# Designing a minibinder against a DUF4019 domain-containing protein

The target is a DUF4019 domain-containing protein from a Gammaproteobacteria bacterium.

Target sequence: MEPIAVSRVSRRWGAKALAGAVLGTALWLLAGCGESNPEAERAAVAATVPILERLDAGDYDAVHAAASPFLKDEVPHDEWLAEVQALRGPLGAHESRAVGNTTYVNNPWGAPKGEYVIVSYDSRWQNGIIHENLSMQRQPNGAWRLAGYHAQQQ

Starting binder: MDELEGYSSKELKFIMIMMYSRMRRRARRKIKKASDEVKEKVESVLDSMESLMNFIVNSNTDDKKLYIGLFMILRKLIERLVEIFEQ

A model of the two together, with the target as the first chain:
Amino acid sequence: MEPIAVSRVSRRWGAKALAGAVLGTALWLLAGCGESNPEAERAAVAATVPILERLDAGDYDAVHAAASPFLKDEVPHDEWLAEVQALRGPLGAHESRAVGNTTYVNNPWGAPKGEYVIVSYDSRWQNGIIHENLSMQRQPNGAWRLAGYHAQQQ
Amino acid sequence: MDELEGYSSKELKFIMIMMYSRMRRRARRKIKKASDEVKEKVESVLDSMESLMNFIVNSNTDDKKLYIGLFMILRKLIERLVEIFEQ
């Protein structure tokens, strides 16, 4: 029953804050504002690229097959297909995507112990703009696999 | 909730998104064979949870006290779902 919220005005200013990031990084370290792990974040972002390409190509089976055991246990194959189709189908053609934020989380509440990186994307589609969040989970062998896919229209 | 104070605002948003997604999925599984009355009660709570999540996702503030408060509301809504299923 959720209506698709379509905004004809899209802001591209998120990438324009590059000069401020250097000073902010130093303040974050001094303030102790949560953990950061730039190497893990970069590796996780890189791992999302082929996942998103497969999702955009409609190859949902392949994405689920390659996902972490945690995702497979939480979202059986048929539910995965139904959920991603219901979410992405009404959006029409995918147009563009930009990395928003990355967030390193160690041992998050309510999930298996371990390292996670949440990669957030601002994603433009024919029929809407959404926030795509890919939760990436570090595997015992060091690889990053999909552990959650969450999107919200607005 | 001193435990929640150890998370950043970004971490709290992620945790709430994950809690919502998992509970919504579980609730929809449970109501497939439920009575119309139970379905209506569950859908009402899920609608409230969805409205809360729309606010959380579209919020750009770094106010951690706000996100902790929203977490408590989300948890109460989840508890309501559990109560409905235990009837």
């Amino acid at each position: 029953m959720e209506p698709i919220a379509v905004s004809r005005v899209s802001r591209r200013w998120g990438a324009k804050a590059l000069a401020g990031a250097v000073l902010g990084t130093a303040l974050w370290l001094l303030a102790g504002c949560g953990e950061s792990n730039p190497e893990a974040e970069r590796a996780a972002v890189a791992a999302t690229v082929p996942i998103l390409e497969r999702l955009d190509a409609g190859d949902y089976d392949a994405v689920h097959a390659a996902a972490s055991p945690f995702l497979k246990d939480e979202v059986p194959h048929d539910e995965w297909l139904a959920e991603v189709q219901a979410l992405r189908g009404p959006l029409g053609a995918h147009e563009s995507r930009a990395v928003g934020n990355t967030t390193y989380v160690n041992n998050p509440w309510g999930a298996p112990k371990g390292e996670y990186v949440i990669v957030s994307y601002d994603s433009r589609w024919q029929n809407g703009i959404i926030h795509e969040n890919l939760s990436m989970q570090r595997q015992p062998n060091g690889a990053w696999r999909l552990a959650g896919y969450h999107a919200q229209q607005q | 909730m001193d435990e929640l104070e150890g998370y950043s605002s970004k971490e709290l948003k992620f945790i709430m998104i994950m809690m919502y997604s998992r509970m919504r999925r579980r609730a929809r599984r449970k109501i497939k064979k439920a009575s119309d009355e139970v379905k209506e009660k569950v859908e009402s709570v899920l609608d409230s949870m969805e409205s809360l999540m729309n606010f959380i996702v579209n919020s750009n503030t770094d106010d951690k006290k706000l996100y902790i408060g929203l977490f408590m509301i989300l948890r109460k809504l989840i508890e309501r779902l559990v109560e409905i299923f235990e009837q």

All structures and outcomes here are computed predictions, unverified by experiment.

## Trial 1

Q: How do Y7F and E11L together affect binding to the target?

A: Unfavourably: predicted binding suffers, and the starting binder remains the working design. Binder Y7 rests against target W109, and binder E11 against target V105. The substitutions remove a hydroxyl and a charge, but the variant cannot be placed reliably, so the cause is unclear.

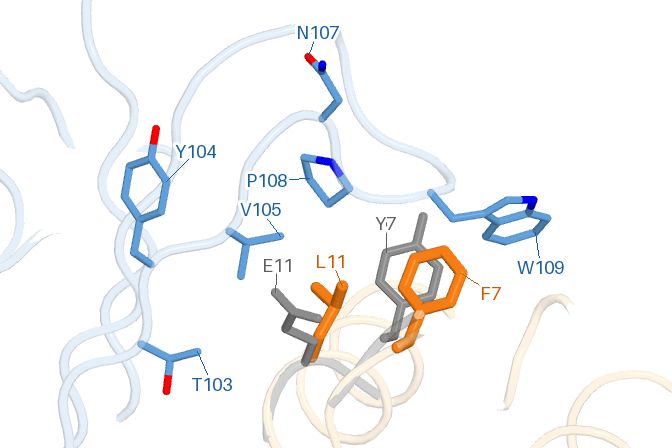
Y7F and E11L overlaid on the earlier pose near target V105 and W109, with old side chains gray, new ones orange and target residues blue. These views use one predicted model apiece and draw its polar contacts as dashes; a bond that most other predictions lack is treated as absent in the text.

## Trial 2

Q: What would you anticipate from M19F with R25K?

A: A decline in predicted binding, so neither is kept. In binder helix 2, M19 touches target W109, while R25 meets target V75 and forms a salt bridge with E83. The variant's placement is uncertain, and neither substitution can be blamed alone.

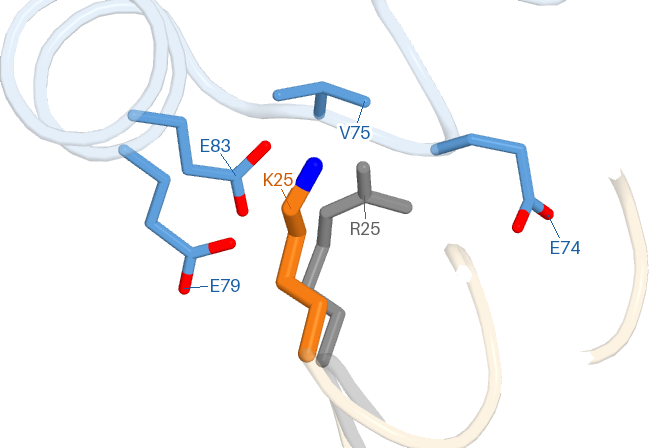
R25K overlaid on the earlier pose near target V75, E79 and E83.

## Trial 3

Q: What happens to binding if K10N is introduced?

A: Predicted binding increases, and K10N joins the working design. This helix 2 position keeps its contact with target T103 and gains a hydrogen bond to the Y104 backbone, which the short amide plausibly suits. The binder also shifts, bringing its F14, I17 and N54 against target A111, I118 and Q152, respectively.

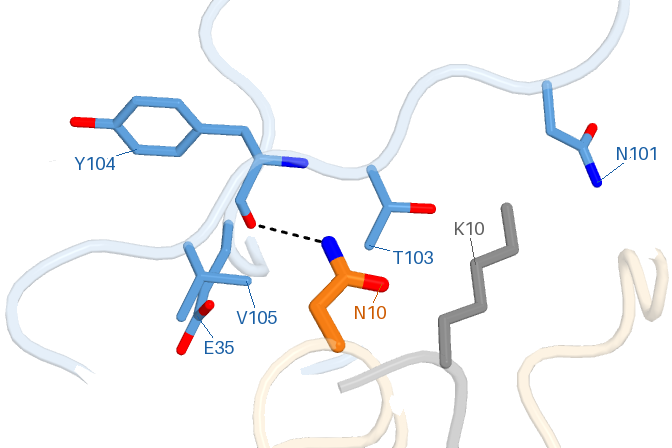
K10N beside target T103 and Y104.

## Trial 4

Q: After I15V, how well does this binder bind?

A: Better than before, the model predicts, and I15V is kept. Both side chains lie against target W109 from helix 2. The pose shifts, and the smaller valine may let the helix settle more comfortably, though the contacts show no clear cause.

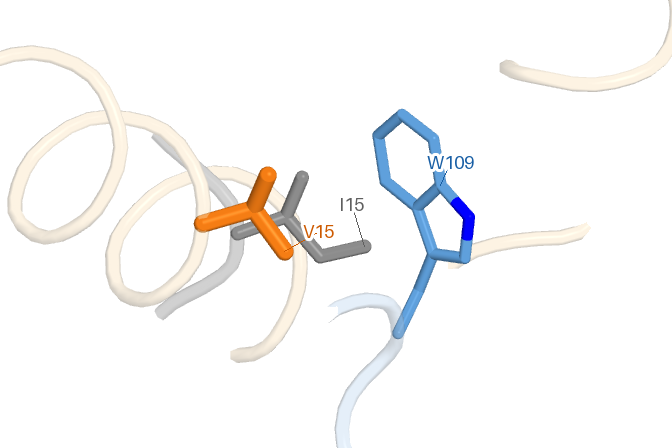
I15V beside target W109.

## Trial 5

Q: Could you tell me whether E11Q with R22W improves affinity?

A: No, predicted affinity drops sharply, and both are discarded. In a different pose, binder position 11 trades a hydrogen bond to the target W109 backbone for one to the Y104 backbone. Binder W22 touches target F70, E74 and G110 but lacks arginine's salt bridge to E74 and hydrogen bond to the G110 backbone, a probably costly exchange.

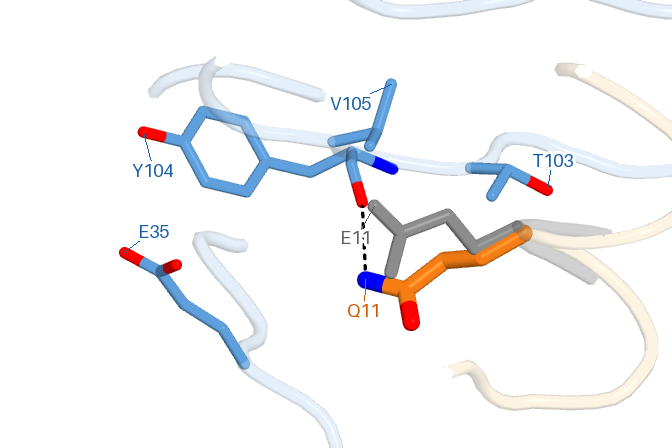
E11Q near target Y104 and V105, with the old binder overlaid on the new pose.

## Trial 6

Q: Does R25Q improve complementarity at the interface?

A: No, modelled binding worsens greatly, so R25 stays. The arginine lies along target V75 and E79 and pairs with E83. The variant has no dependable pose, but a shorter, neutral side chain presumably serves this acidic patch poorly.

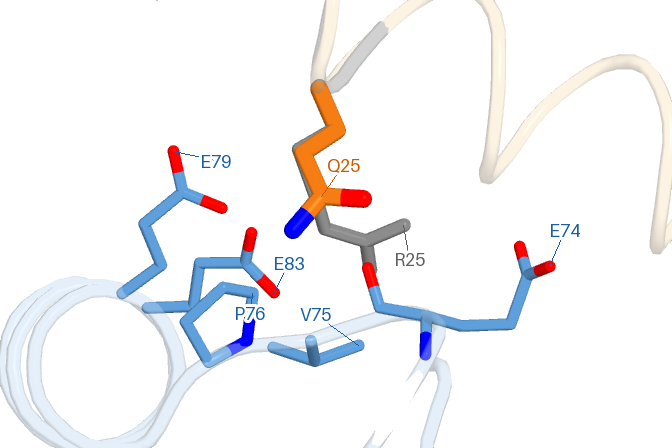
R25Q overlaid on the earlier pose near target V75, E79 and E83.

## Trial 7

Q: How would you characterise the effect of R25W?

A: Very unfavourable: predicted binding suffers badly, and the substitution is dropped. Tryptophan touches target V75, W80 and E83, and a shift brings binder R22 against target F70. These contacts apparently cannot replace the salt bridge to E83.

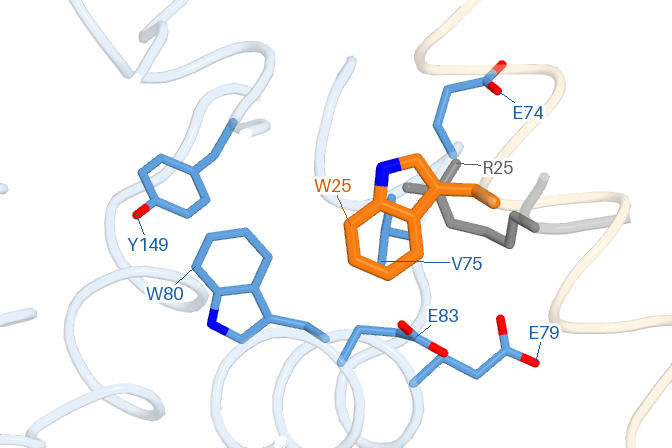
R25W among target V75, W80 and E83.

## Trial 8

Q: If you tried F71L, what outcome would you expect?

A: A steep decline in computed binding, so F71 stays. This helix 4 residue has no consistent target contact, and leucine only grazes target L18 in a shifted pose. The contacts do not explain the loss; perhaps the ring supports the binder's own fold.

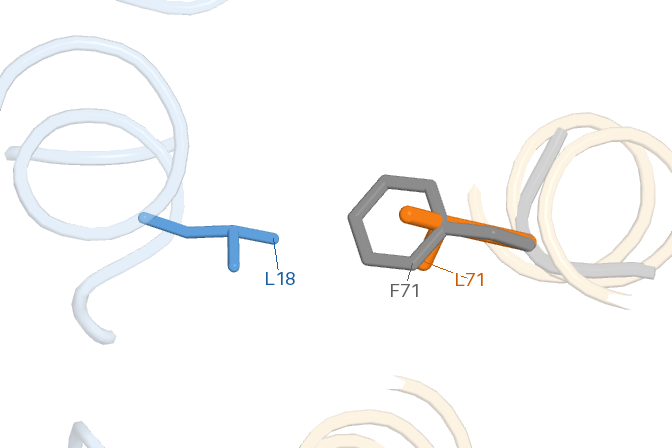
F71L near target L18, with the old binder overlaid on the new pose.

## Trial 9

Q: Suppose E11Q is introduced alone. What happens?

A: Predicted binding stays about level, and E11 is retained. Binder Q11 still touches target V105, adds E35, and moves its hydrogen bond from the W109 backbone to that of Y104. Binder N10 loses its own bond to Y104, while binder Y7 gains one to W109, so the changes may cancel. This points to R22W as the main liability in trial 5.

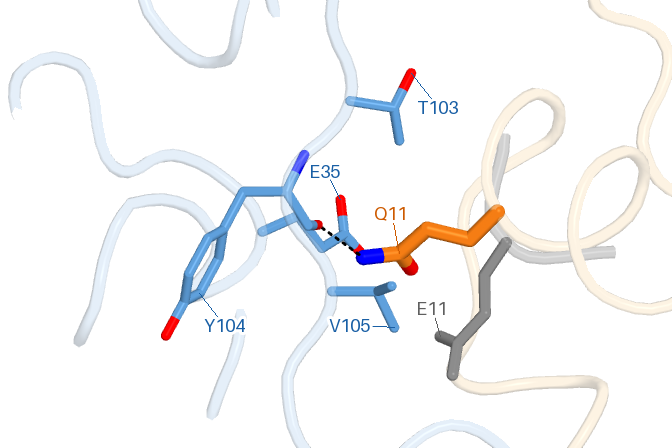
E11Q near target E35, Y104 and V105, with the old binder overlaid on the new pose.

## Trial 10

Q: How well does the binder bind after K13N and V15A?

A: Much less well, by prediction, and neither is kept. Binder position 13 only skims target T103 before and after, while alanine at 15 nearly loses touch with target W109. Binder V57 and N58 also lose target N133 and H131. Alanine may be too small, though its effect is not isolated.

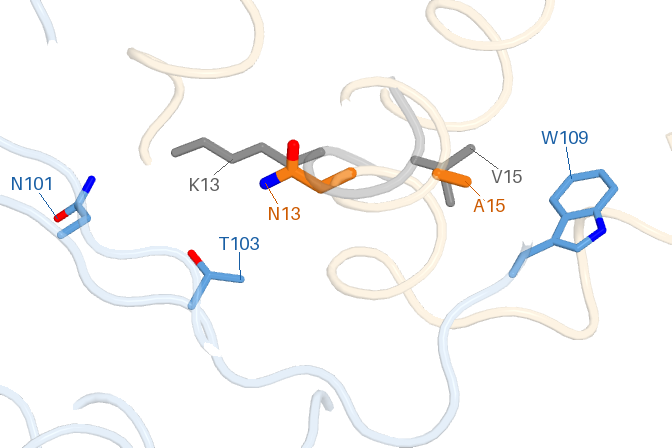
V15A and K13N near target N101, T103 and W109.

## Trial 11

Q: Do V15P and V57S together improve affinity?

A: No, expected affinity falls steeply, and both are discarded. Binder V15 and V57 normally touch target W109 and N133, respectively; the variant cannot be positioned with confidence. Proline may disrupt helix 2, and serine removes nonpolar surface from helix 3.

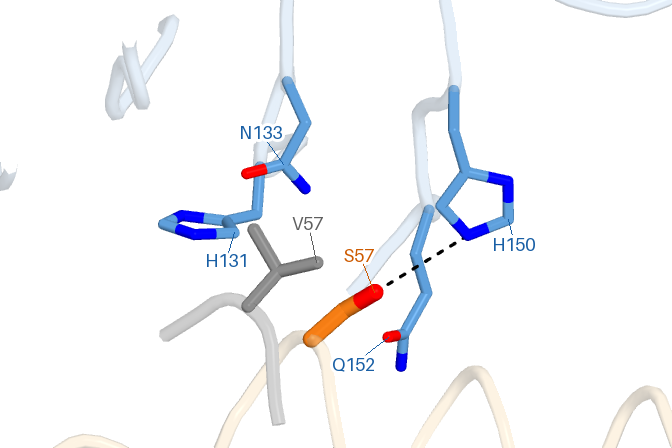
V57S near target H131 and N133.

## Trial 12

Q: Does N60L make the interface more complementary?

A: No, modelled binding is essentially unchanged, so N60 stays. In this binder loop, leucine turns a glancing contact with target N101 into a fuller one, but nonpolar bulk here seems to add little.

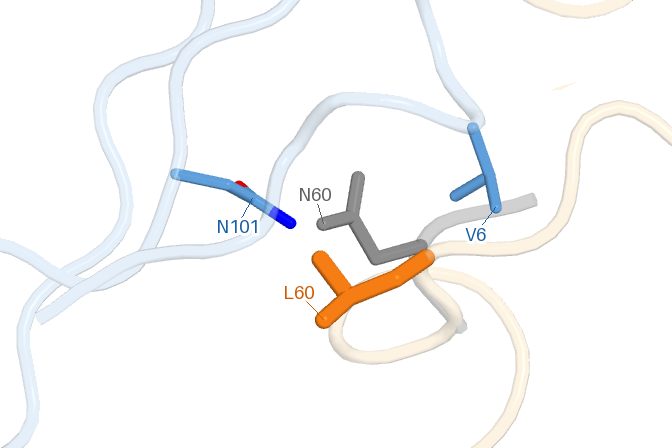
N60L near target V6 and N101.

## Trial 13

Q: What is the effect of I17L with E50D?

A: Favourable: predicted binding improves, and both enter the working design. Binder L17 lies against target I118 as well as H150, while position 50 in helix 3 stays marginal near target Q152. Binder Y20, S21 and N54 gain contacts with target Q152, H150 and H131, respectively, although R22 loses its bond to target G110. Leucine may fit the target's strands better, but the credit belongs to the pair.

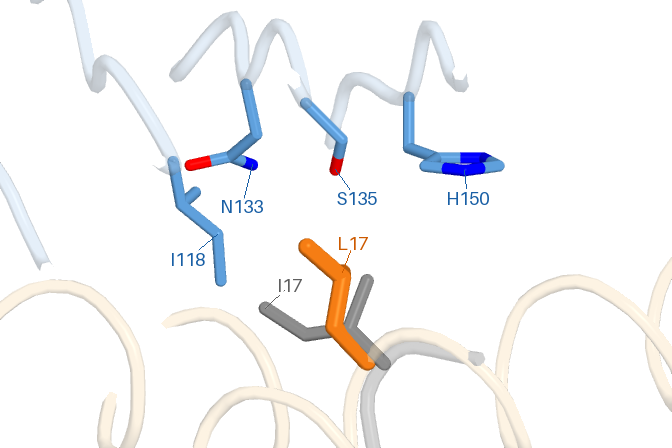
I17L beside target I118 and H150.

## Trial 14

Q: What outcome would you anticipate from R25K with N60D?

A: A large predicted decline, so neither is kept. Binder K25 pairs with target E79 and bonds to the E74 backbone, giving up arginine's salt bridge to E83. Binder position 60 loses the hydrogen bond it now makes to target N101. Either loss could matter.

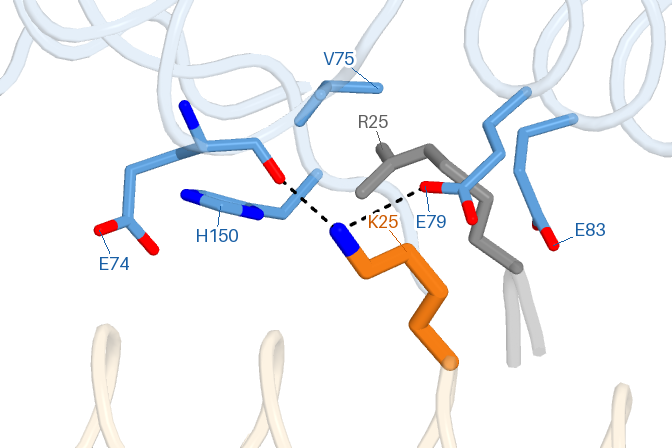
R25K among target E74, E79 and E83.

## Trial 15

Q: What happens when F14Y and L17V are introduced?

A: Computed binding decreases greatly, and the working design stands. Binder F14 nestles among target V105, P108, A111, Y116 and I118; tyrosine keeps all but A111. Binder V17 still reaches target I118 and H150, while contacts elsewhere rearrange. An added hydroxyl in a largely nonpolar site, or a shorter side chain at 17, may spoil the fit.

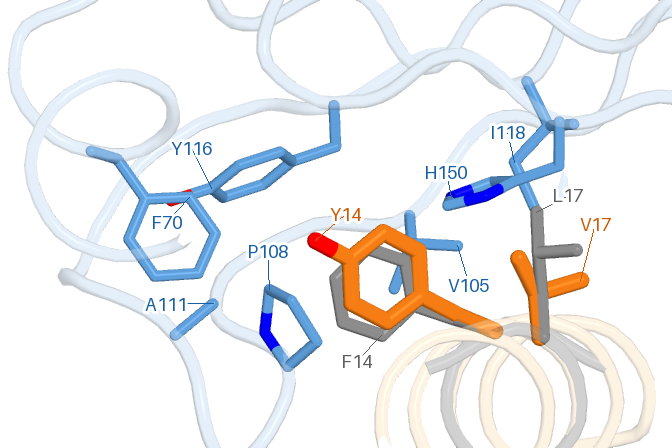
F14Y and L17V near target P108, A111, I118 and H150, with the old binder overlaid on the new pose.

## Trial 16

Q: After Y7M and V57M, how well does this binder bind?

A: Better than before, according to the model, and both are kept. Binder M7 preserves the loop's contact with target W109. Binder M57 retains a backbone hydrogen bond to target N101 and contact with N133, and also reaches I118. Its length may help, though it is not tested alone. Elsewhere, binder K13 gains target T103, while N54 loses target H131 and N60 its bond to N101.

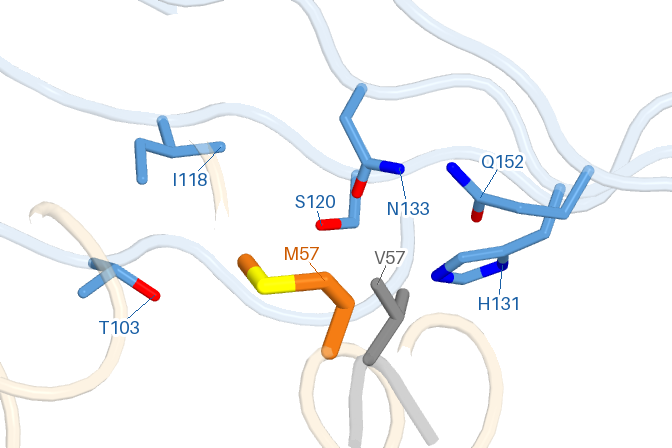
V57M beside target I118, H131 and N133.

## The resulting design and its lessons

The best design, from trial 16, carries Y7M, K10N, I15V, I17L, E50D and V57M. It is predicted to bind far better than the start, with a confidently modelled interface.

Final binder: MDELEGMSSNELKFVMLMMYSRMRRRARRKIKKASDEVKEKVESVLDSMDSLMNFIMNSNTDDKKLYIGLFMILRKLIERLVEIFEQ

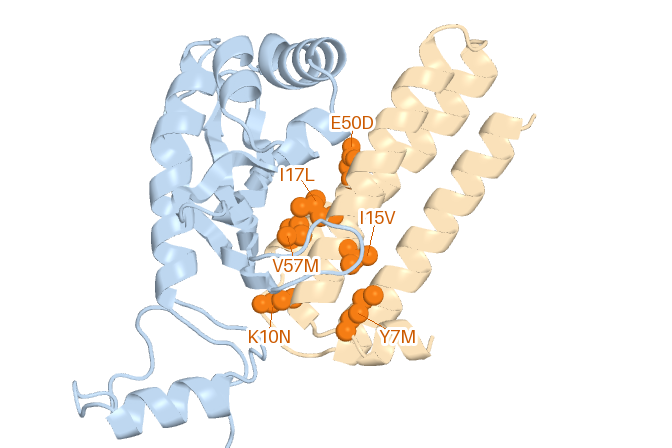
The final complex, with the target pale blue, the binder pale orange and side chains that differ from the start as orange spheres.

The predictions favour an interface carried by binder helix 2, with arginines at 22 and 25 facing target E74 and E83, and R29 pairing with E79. Nonpolar binder residues cover the neighbouring surface: phenylalanine at 14 among target V105, P108 and Y116, valine at 15 against W109, and leucine at 17 against I118. Asparagine at binder position 10 suits the target's Y104 backbone. Methionines at binder positions 7 and 57, favoured as a pair, meet target W109 and I118.

The predictions argue against replacing binder R25 or F71, and probably R22. Alanine or proline at 15, tyrosine at 14, valine at 17 and serine at 57 also merit caution, though each is tested only alongside another substitution.